The target was an IDEAL domain-containing protein from Bacillaceae, and the sequence used may represent a single domain of it. Its site was an almost entirely helical surface that mixed hydrophobic, polar and charged side chains.

Target sequence: MKNEKSYTELMKARKMSKKVSVEAFMMNVYVQMIIDESLFHYHKNLLQEKIDSALDANDPSLFHLLSARYKKFLNDWGVAA

The binder was an antibody Fv, with its heavy and light chains each numbered sequentially.

Starting design: VH: QVQLVQSGAEVKKPGESVKVSCKASGYDFELYRMHWVRQAPGQGLEWMGWILALFGLTQYNEKFKGRVTITADKSTSTAYMELSSLRSEDTAVYYCARAGPAMNYWGQGTTVTVSS VL: DIQMTQSPSSLSASVGDRVTITCKASQNISKYLAWYQQKPGKAPKLLISSASRLQSGVPSRFSGSGSGTDFTLTISSLQPEDFATYFCQQNLVSPYTFGQGTKVEIK

Backbone model:
């Protein structure tokens, strides 16, 4: 199947792959954490801005809808309300 | 309330493609990852990939590399999963699932049968 | 890829029994572990996130514990509606792999 590589190349790749595998794993975890952190704060700020706008417009039904949505959002991310 | 409604069952021949839709409602569609997970008859669950429409990001299980494409239409709050070059082994129920961060809402599933 | 191994693959139990299902990760996943319940013909349902966080609407007889590589789902007193298949899943890093499942059957 993998006729494209010599035995020596495969053994070198295996060594590099082990170290690269650990480094790639940690980078993947870090990237996922950054994405999740960025998404959480963007989402939170967006909902807070919408809630503030509903208050400024004196719109109690929209305020209550957005507040419920905010509570659900926090619960989804496991943040104590 | 959060609801995910998937397109109907499909019967396909080997070599064809299938595109399953997942229409979302009750939440801000672009702000949550949408995952695709499949389950072959009598088997476990297999993660296929996700899309985050907000940033236009996708990630795929390498097992399906080159055969799966996940897309989203923000204007209709609909996610799509397309699987090409179908084989009999692709016979399964295909689910969409909203995560934030765990998969807390699932679609009803779409049965795809691949037979000659 | 992180392999998720569940034990046992199936078990038979009676209503009122204490049921314990274990899940082992091939690498340290901290607490990034979820448990799902699936009944025949239905989509999975999230029970536990972050190893021990019980989801809203899930009965308190369900609990999760563990960190790192060894995790446990416990049903303190099995009810008729709990006969189902249970899956663990790591959500630390893609691909987000599932355990092979544990089928809980009536004895």
């Amino acid at each position: 199947m993998k006729n494209e590589k010599s035995y020596t190349e495969l053994m070198k790749a295996r060594k590099m792959s082990k170290k690269v595998s650990v480094e790639a794993f940690m980078m993947n975890v870090y990237v996922q954490m950054i994405i999740d952190e960025s998404l959480f704060h963007y989402h939170k700020n967006l909902l807070q801005e919408k809630i503030d706008s509903a208050l400024d417009a004196n719109d109690p039904s929209l305020f209550h809808l957005l507040s419920a949505r905010y509570k659900k959002f926090l619960n989804d991310w496991g943040v104590a309300a | 309330q959060v609801q995910l409604v998937q397109s109907g069952a499909e019967v396909k021949k080997p070599g064809e493609s299938v595109k399953v839709s997942c229409k979302a409602s009750g939440y801000d569609f672009e702000l949550y990852r949408m995952h695709w997970v499949r389950q072959a008859p009598g088997q476990g669950l297999e993660w296929m990939g996700w899309i985050l429409a907000l940033f236009g990001l996708t990630q795929y299980n390498e097992k399906f590399k080159g055969r799966v494409t996940i897309t989203a239409d923000k204007s209709t709050s609909t996610a799509y999963m397309e699987l090409s070059s179908l084989r009999s082994e692709d016979t399964a129920v295909y689910y969409c699932a909203r995560a934030g961060p765990a998969m807390n809402y699932w679609g009803q599933g779409t049965t795809v049968t691949v037979s000659s | 890829d992180i392999q998720m191994t569940q034990s046992p693959s199936s078990l038979s139990a009676s209503v009122g029994d204490r049921v314990t299902i274990t899940c082992k990760a091939s690498q340290n996943i901290s607490k990034y572990l979820a448990w799902y319940q699936q009944k025949p013909g239905k989509a999975p349902k999230l029970l536990i996130s972050s190893a021990s966080r019980l989801q809203s609407g899930v009965p308190s007889r369900f609990s999760g514990s563990g960190s790192g590589t060894d995790f446990t789902l416990t049903i303190s007193s099995l009810q008729p509606e709990d006969f189902a298949t249970y899956f663990c899943q790591q959500n630390l890093v893609s691909p987000y792999t599932f355990g092979q499942g544990t089928k809980v059957e009536i004895k």

All structures and outcomes described here were computed, and none was measured in a laboratory.

The first round tested heavy Arg33→Leu, in CDR-H1, where the arginine had made a hydrogen bond to target Gln32 and a salt bridge with Asp36. The predicted verdict was that binding worsened. The variant could not be placed reliably, probably because leucine offered neither charge nor a hydrogen-bond donor to this polar patch.

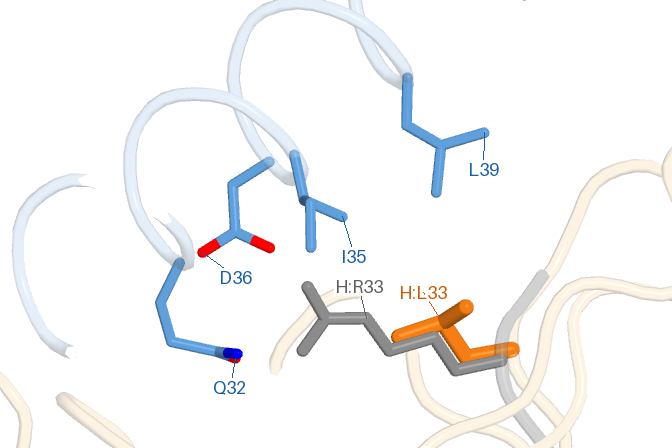
Heavy Arg33→Leu near target Gln32 and Asp36, with the old side chain in gray, the new one in orange and target residues in blue. Each close-up shows one of several predicted models, with close polar atoms joined by dashes; some don't hold up in repeat predictions, and the text doesn't count them.

Light Ser94→Asn, in CDR-L3, changed a residue with a backbone hydrogen bond to target Asn28. The binder's modelled hold on the target was essentially unchanged, and the starting design stayed. The backbone bond survived, as it could with either side chain. Elsewhere, heavy Leu31 reached target Leu46, while heavy Arg33 lost its bond to Gln32.

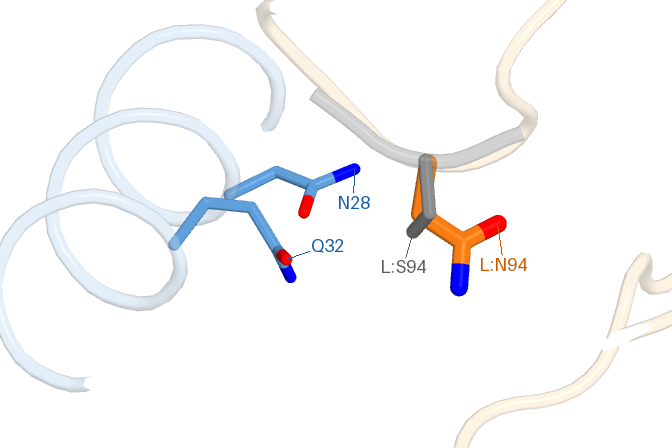
Light Ser94→Asn beside target Asn28 and Gln32.

Heavy Leu31→Trp replaced a CDR-H1 leucine that had rested against target Tyr42 and His43. Predicted binding was higher, and the variant became the best design so far. Tryptophan kept both partners and added Leu46, while heavy Asp28 gained packing and a hydrogen bond with target His43. The broad indole ring probably covered this aromatic and aliphatic patch well enough to outweigh lost contacts to target Trp77, Tyr42 and Gln32 from other residues.

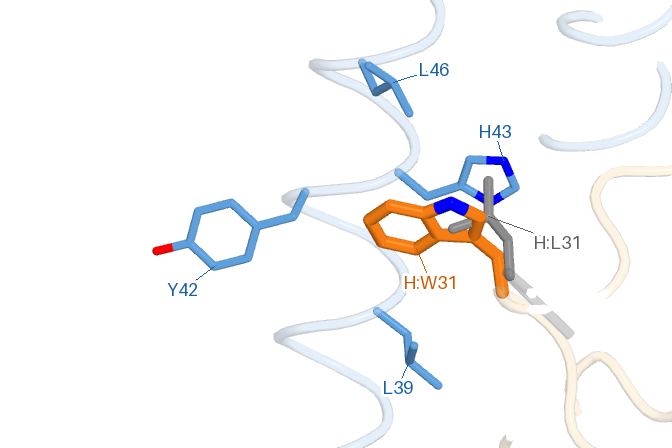
Heavy Leu31→Trp with target Tyr42, His43 and Leu46.

The next round combined heavy Trp31→Leu + Tyr32→Phe + Arg33→Leu. Trp31 had covered target Tyr42, His43 and Leu46, Tyr32 had touched His43 and hydrogen-bonded to Asp76, and Arg33 had held Gln32 and Asp36. The computed interaction was greatly weakened, and no dependable pose emerged. CDR-H1 had lost a large ring, a hydroxyl and a charge at once, so the cost could not be divided among them.

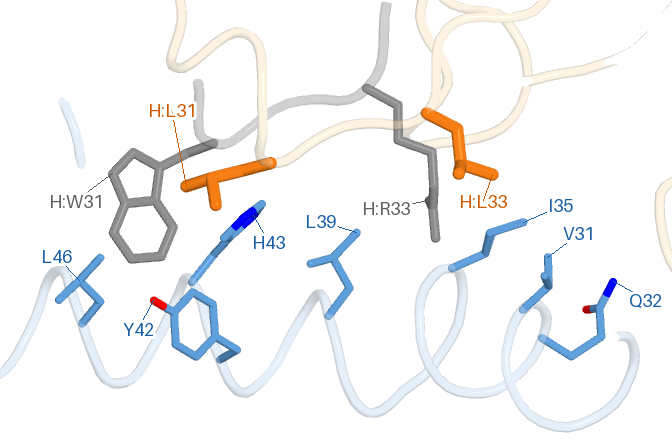
Heavy Trp31→Leu + Arg33→Leu with target Gln32, Tyr42, His43 and Leu46.

Heavy Asp28→Tyr altered the CDR-H1 residue that had paired with target Arg69 and bonded to His43. This variant was predicted to bind far less strongly than the best design so far. Its position on the target was uncertain, but a bulky neutral ring was presumably a poor substitute for a compact carboxylate facing arginine.

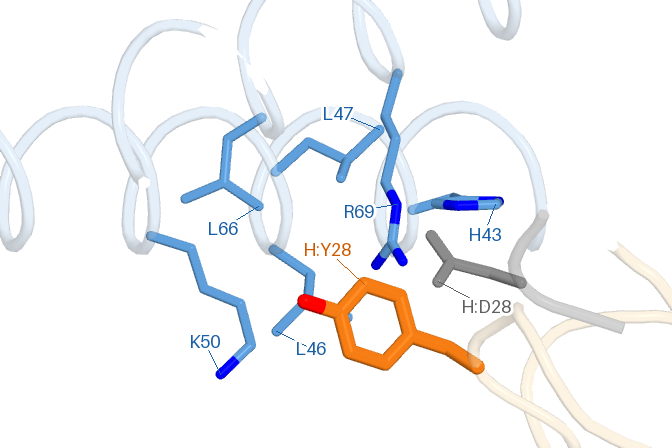
Heavy Asp28→Tyr near target His43 and Arg69.

Heavy Arg98→Leu, at the base of CDR-H3, replaced a salt-bridge partner of target Asp76. Predicted affinity was sharply diminished. Leucine made no consistent contact, and hydrogen bonds from heavy Asn104 to target Asp76 and from light Arg53 to target Asn75 disappeared. Heavy Tyr105 took up a bond to Asp76, but apparently could not make up for the positive charge.

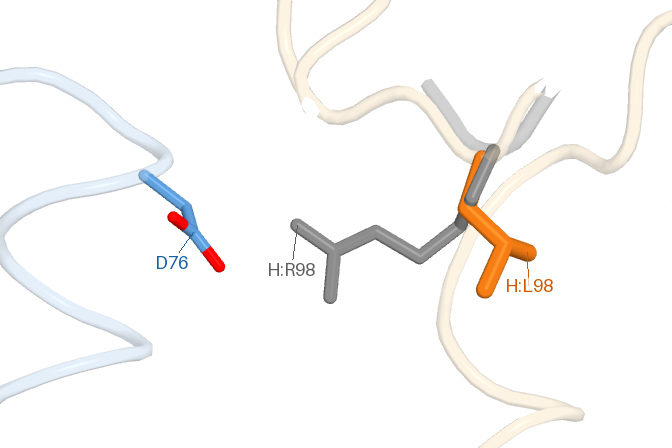
Heavy Arg98→Leu beside target Asp76.

Heavy Gly100→Leu added a side chain where CDR-H3 had only grazed target Asp76 and Trp77. In the prediction, binding improved, and the swap was carried forward. Leucine lay against both residues, plausibly filling space that glycine had left open. In exchange, heavy Pro101 lost its packing on target Trp77, heavy Asn104 its bond to Asp76, and light Ile2 its contact with Phe25.

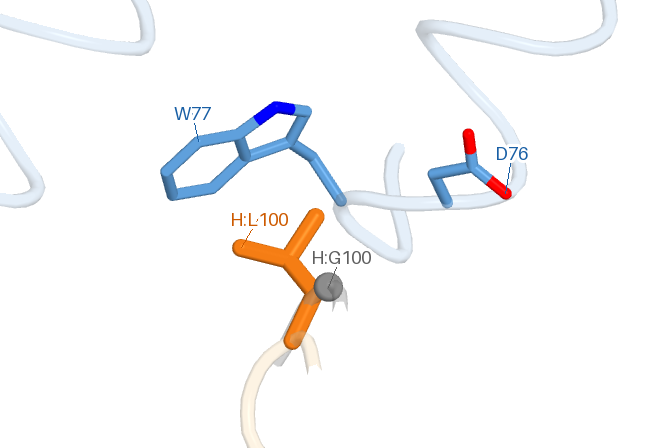
Heavy Gly100→Leu with target Asp76 and Trp77.

Heavy Leu57→Ile concerned a CDR-H2 residue that by then only brushed target Ile35. The modelled hold was about the same, and the swap was not kept. Isoleucine made an equally faint contact, suggesting that side-chain branching mattered little at this margin.

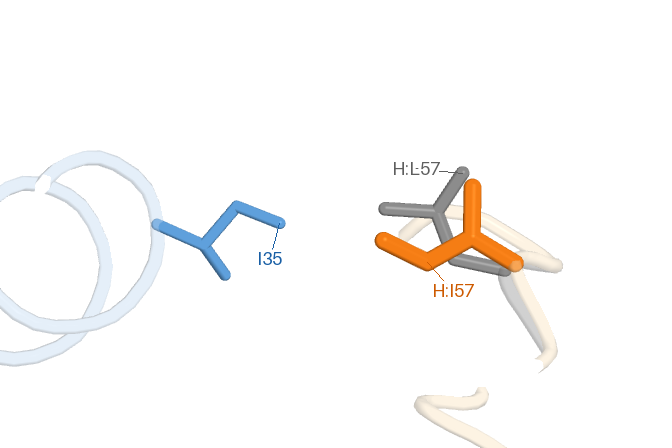
Heavy Leu57→Ile beside target Ile35.

Light Arg53→Lys, in CDR-L2, exchanged a residue in glancing contact with target Asn75 and Gly78. Computed binding was steady, and arginine stayed. Lysine skimmed Gly78 alone, and with the charge conserved and the contact so slight, there was probably little to lose.

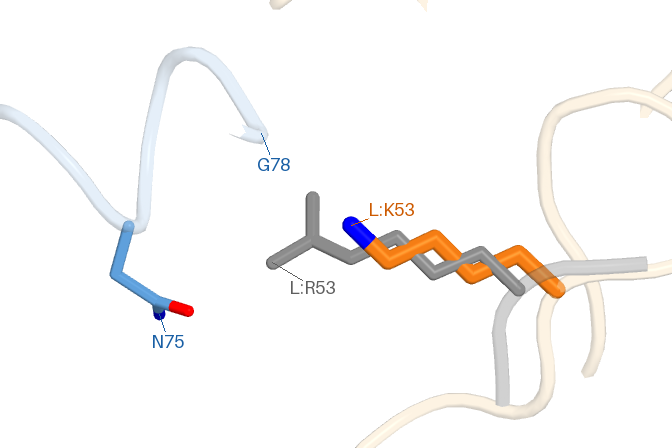
Light Arg53→Lys near target Asn75 and Gly78.

Heavy Trp31→Leu was then tried alone, removing the ring that lay across target Tyr42, His43 and Leu46. The predicted interaction was greatly weakened. Leucine reached the same residues, so its own contacts did not explain the drop. However, heavy Asp28 left target His43 and heavy Tyr32 lost its bond to Asp76, despite new contacts with Lys50, Tyr42 and Ser38. Tryptophan may have both buried more surface and helped to position its neighbours.

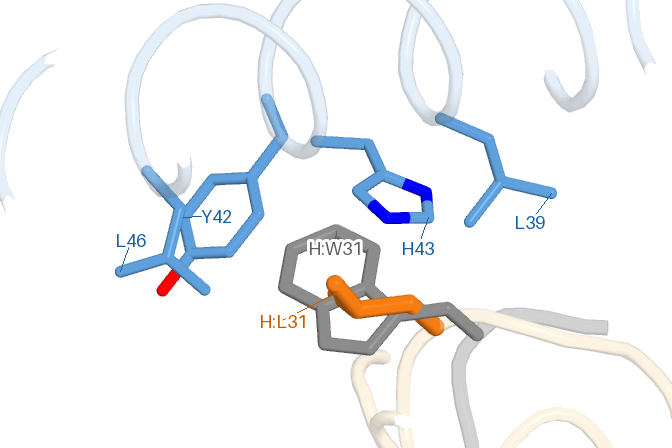
Heavy Trp31→Leu with target Tyr42, His43 and Leu46.

Light Tyr96→Glu changed a CDR-L3 residue that made only marginal contact with target Gln32. The variant appeared in the model to bind far less strongly than the best design so far, and had no trustworthy pose. So faint a contact could not account for this. Tyrosine at this position often lines the junction of the heavy and light chains, where a charge might have been disruptive.

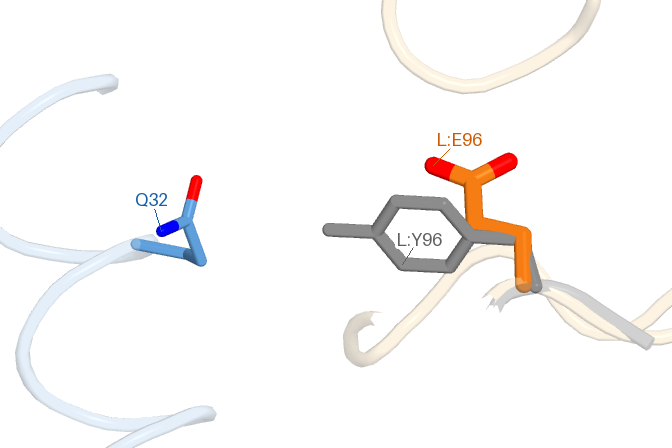
Light Tyr96→Glu near target Gln32.

The following round joined heavy Leu100→Gly + heavy Asn104→Asp + light Ser94→Thr. Leu100 had pressed against target Asp76 and Trp77, Asn104 had just reached Asp76, and Ser94 had hydrogen-bonded to Asn28. Predicted affinity improved, and all three swaps were carried forward. Thr94 bonded to Asn28 through both backbone and side chain and nestled against Gln32. Heavy Arg33 and Trp50 gained packing on target Ile35, and heavy Tyr32 shifted from Asp76 to Trp77. Gly100 made little contact, and Asp104 sat near the like charge of Asp76. Threonine's hydroxyl and added methyl offered the most plausible explanation, although no variant isolated that swap.

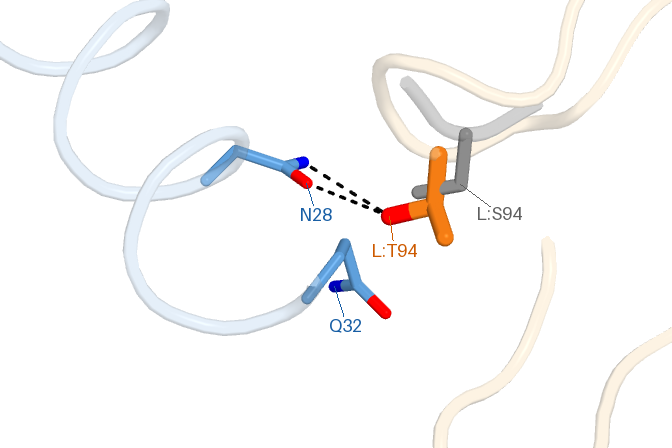
Light Ser94→Thr with target Asn28 and Gln32.

Heavy Trp31→Leu was tested in this new background, where tryptophan still spanned target Tyr42, His43 and Leu46. The computed verdict was that binding worsened. Leucine no longer reached Leu46, and heavy Asp28 stopped packing on His43, although heavy Tyr32 gained a bond to target Trp77. The smaller side chain again seemed to support this patch less well.

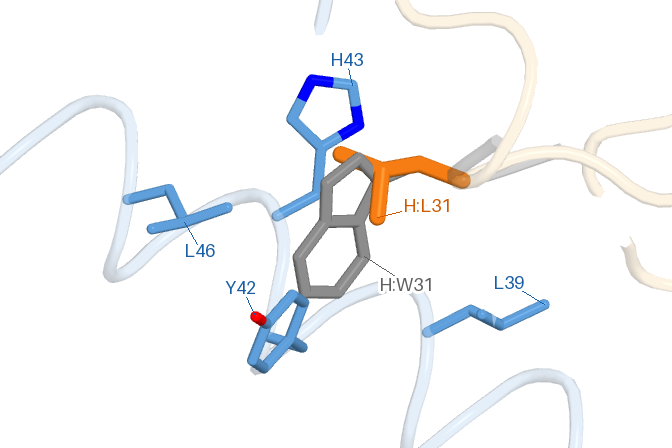
Heavy Trp31→Leu beside target Tyr42, His43 and Leu46.

Light Thr94→His replaced the residue that had bonded to target Asn28 and leaned on Gln32. The predicted hold was much weaker. Histidine hydrogen-bonded to both, but the backbone bond was gone, heavy Arg33 lost target Gln32 and Ile35, and heavy Arg98 came close to the like charge of target Lys72. Serine, asparagine and threonine had all fitted here, so the ring may have been too bulky, displacing the surrounding interface.

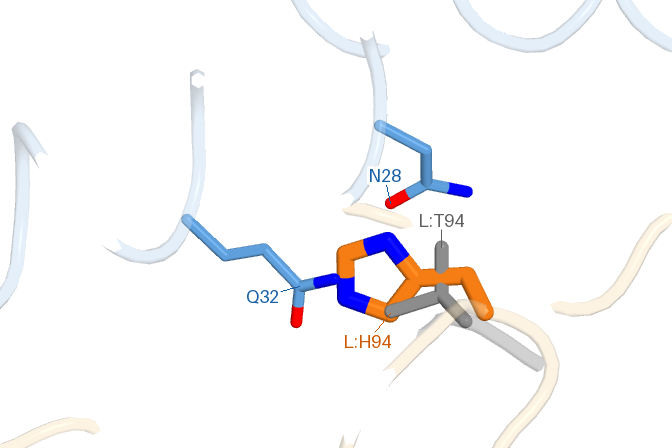
Light Thr94→His with target Asn28 and Gln32.

Another round combined heavy Trp31→Met + heavy Asp104→Asn + light Leu92→His. Trp31 had covered target Tyr42, His43 and Leu46, Asp104 had sat close to Asp76, and Leu92 in CDR-L3 had touched Val29. Modelled binding was far lower. Methionine missed Leu46, while His92 still met Val29, and both Asn104 and heavy Tyr32 regained bonds to Asp76. Losing the indole was a likely contributor, but a polar histidine against valine could also have played a part. Relieving the charge repulsion did not rescue the combination.

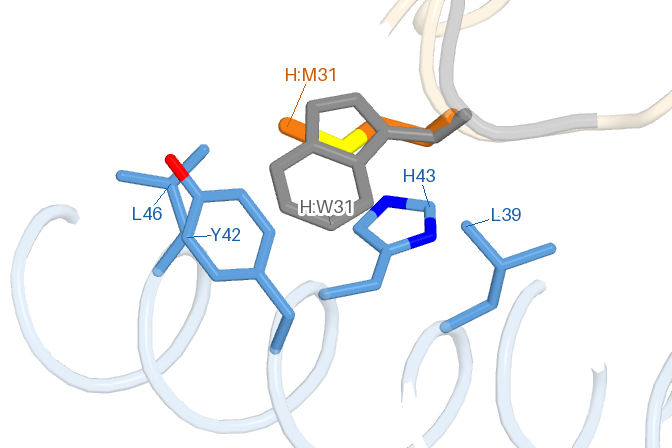
Heavy Trp31→Met with target Tyr42, His43 and Leu46.

Heavy Asp28→Tyr + Arg33→Asp + Trp50→Glu reached across CDR-H1 and CDR-H2. Asp28 had engaged target His43 and Arg69, Arg33 had met Gln32, Ile35 and Asp36, and Trp50 had rested on Ile35. The predicted interaction was severely weakened, with no reliable placement. The swaps removed salt-bridge partners and would have brought negative charge near Asp36 and hydrophobic Ile35, any of which could have contributed.

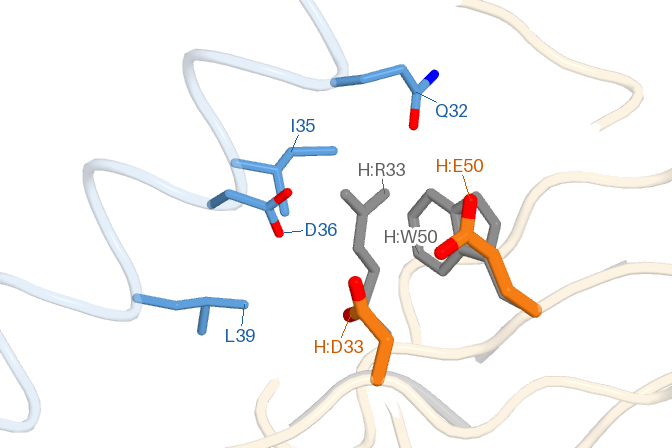
Heavy Arg33→Asp + Trp50→Glu near target Gln32, Ile35 and Asp36.

Heavy Leu52→Asn + light Lys31→Ile + light Arg53→Lys were tested together. Leu52 in CDR-H2 had lain against target Leu39, Lys31 in CDR-L1 had made no lasting contact, and Arg53 had touched Gly78. The variant was expected to bind far less strongly than the best design so far, and its pose was unresolved. Because Arg53→Lys alone had been neutral in an earlier background, suspicion fell on the other swaps, particularly the polar asparagine facing Leu39, though neither was tested separately.

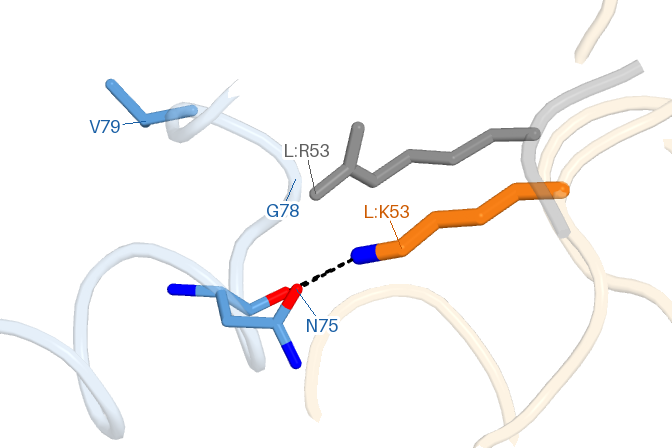
Light Arg53→Lys near target Asn75, Gly78 and Val79.

The best design overall came from the twelfth round and differed from the start by heavy Leu31→Trp + heavy Asn104→Asp + light Ser94→Thr. It was predicted to bind far better than the starting design, with a confidently modelled interface.

Final design: VH: QVQLVQSGAEVKKPGESVKVSCKASGYDFEWYRMHWVRQAPGQGLEWMGWILALFGLTQYNEKFKGRVTITADKSTSTAYMELSSLRSEDTAVYYCARAGPAMDYWGQGTTVTVSS VL: DIQMTQSPSSLSASVGDRVTITCKASQNISKYLAWYQQKPGKAPKLLISSASRLQSGVPSRFSGSGSGTDFTLTISSLQPEDFATYFCQQNLVTPYTFGQGTKVEIK

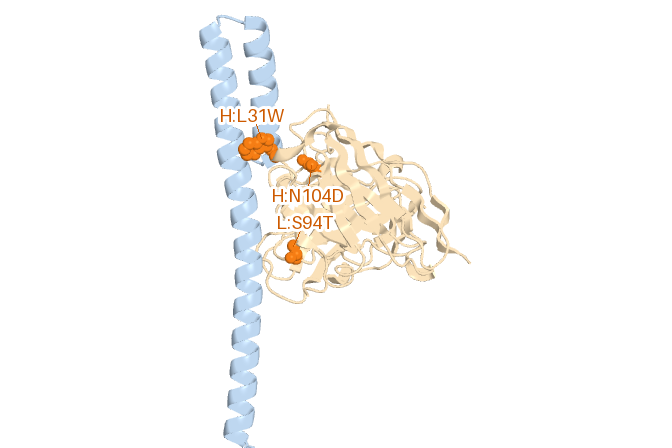
The final complex, with the target in pale blue, the binder in pale orange and the side chains that differ from the start as orange spheres.

Taken together, the predictions favored a large aromatic side chain, tryptophan, at heavy 31 over target Tyr42, His43 and Leu46. They also favored complementary charges, with heavy Asp28 facing target Arg69, heavy Arg33 facing Asp36 and heavy Arg98 facing Asp76. Light 94 suited a compact polar residue beside target Asn28 and Gln32, with threonine in the best design, and light 96 favored tyrosine over glutamate. Hydrophobic contacts from heavy Trp50, Leu52 and Pro101 and from light Leu92 and Val93 covered target Ile35, Leu39, Trp77, Val29 and Phe25, although their individual worth was not established. Heavy 57 and light 53 tolerated conservative swaps, leucine at heavy 100 helped but was not required, and the value of heavy Asp104 remained uncertain. The changes to avoid, according to the predictions, were shrinking heavy 31, neutralizing the salt bridges, placing a bulky ring at light 94 and introducing an acid at light 96.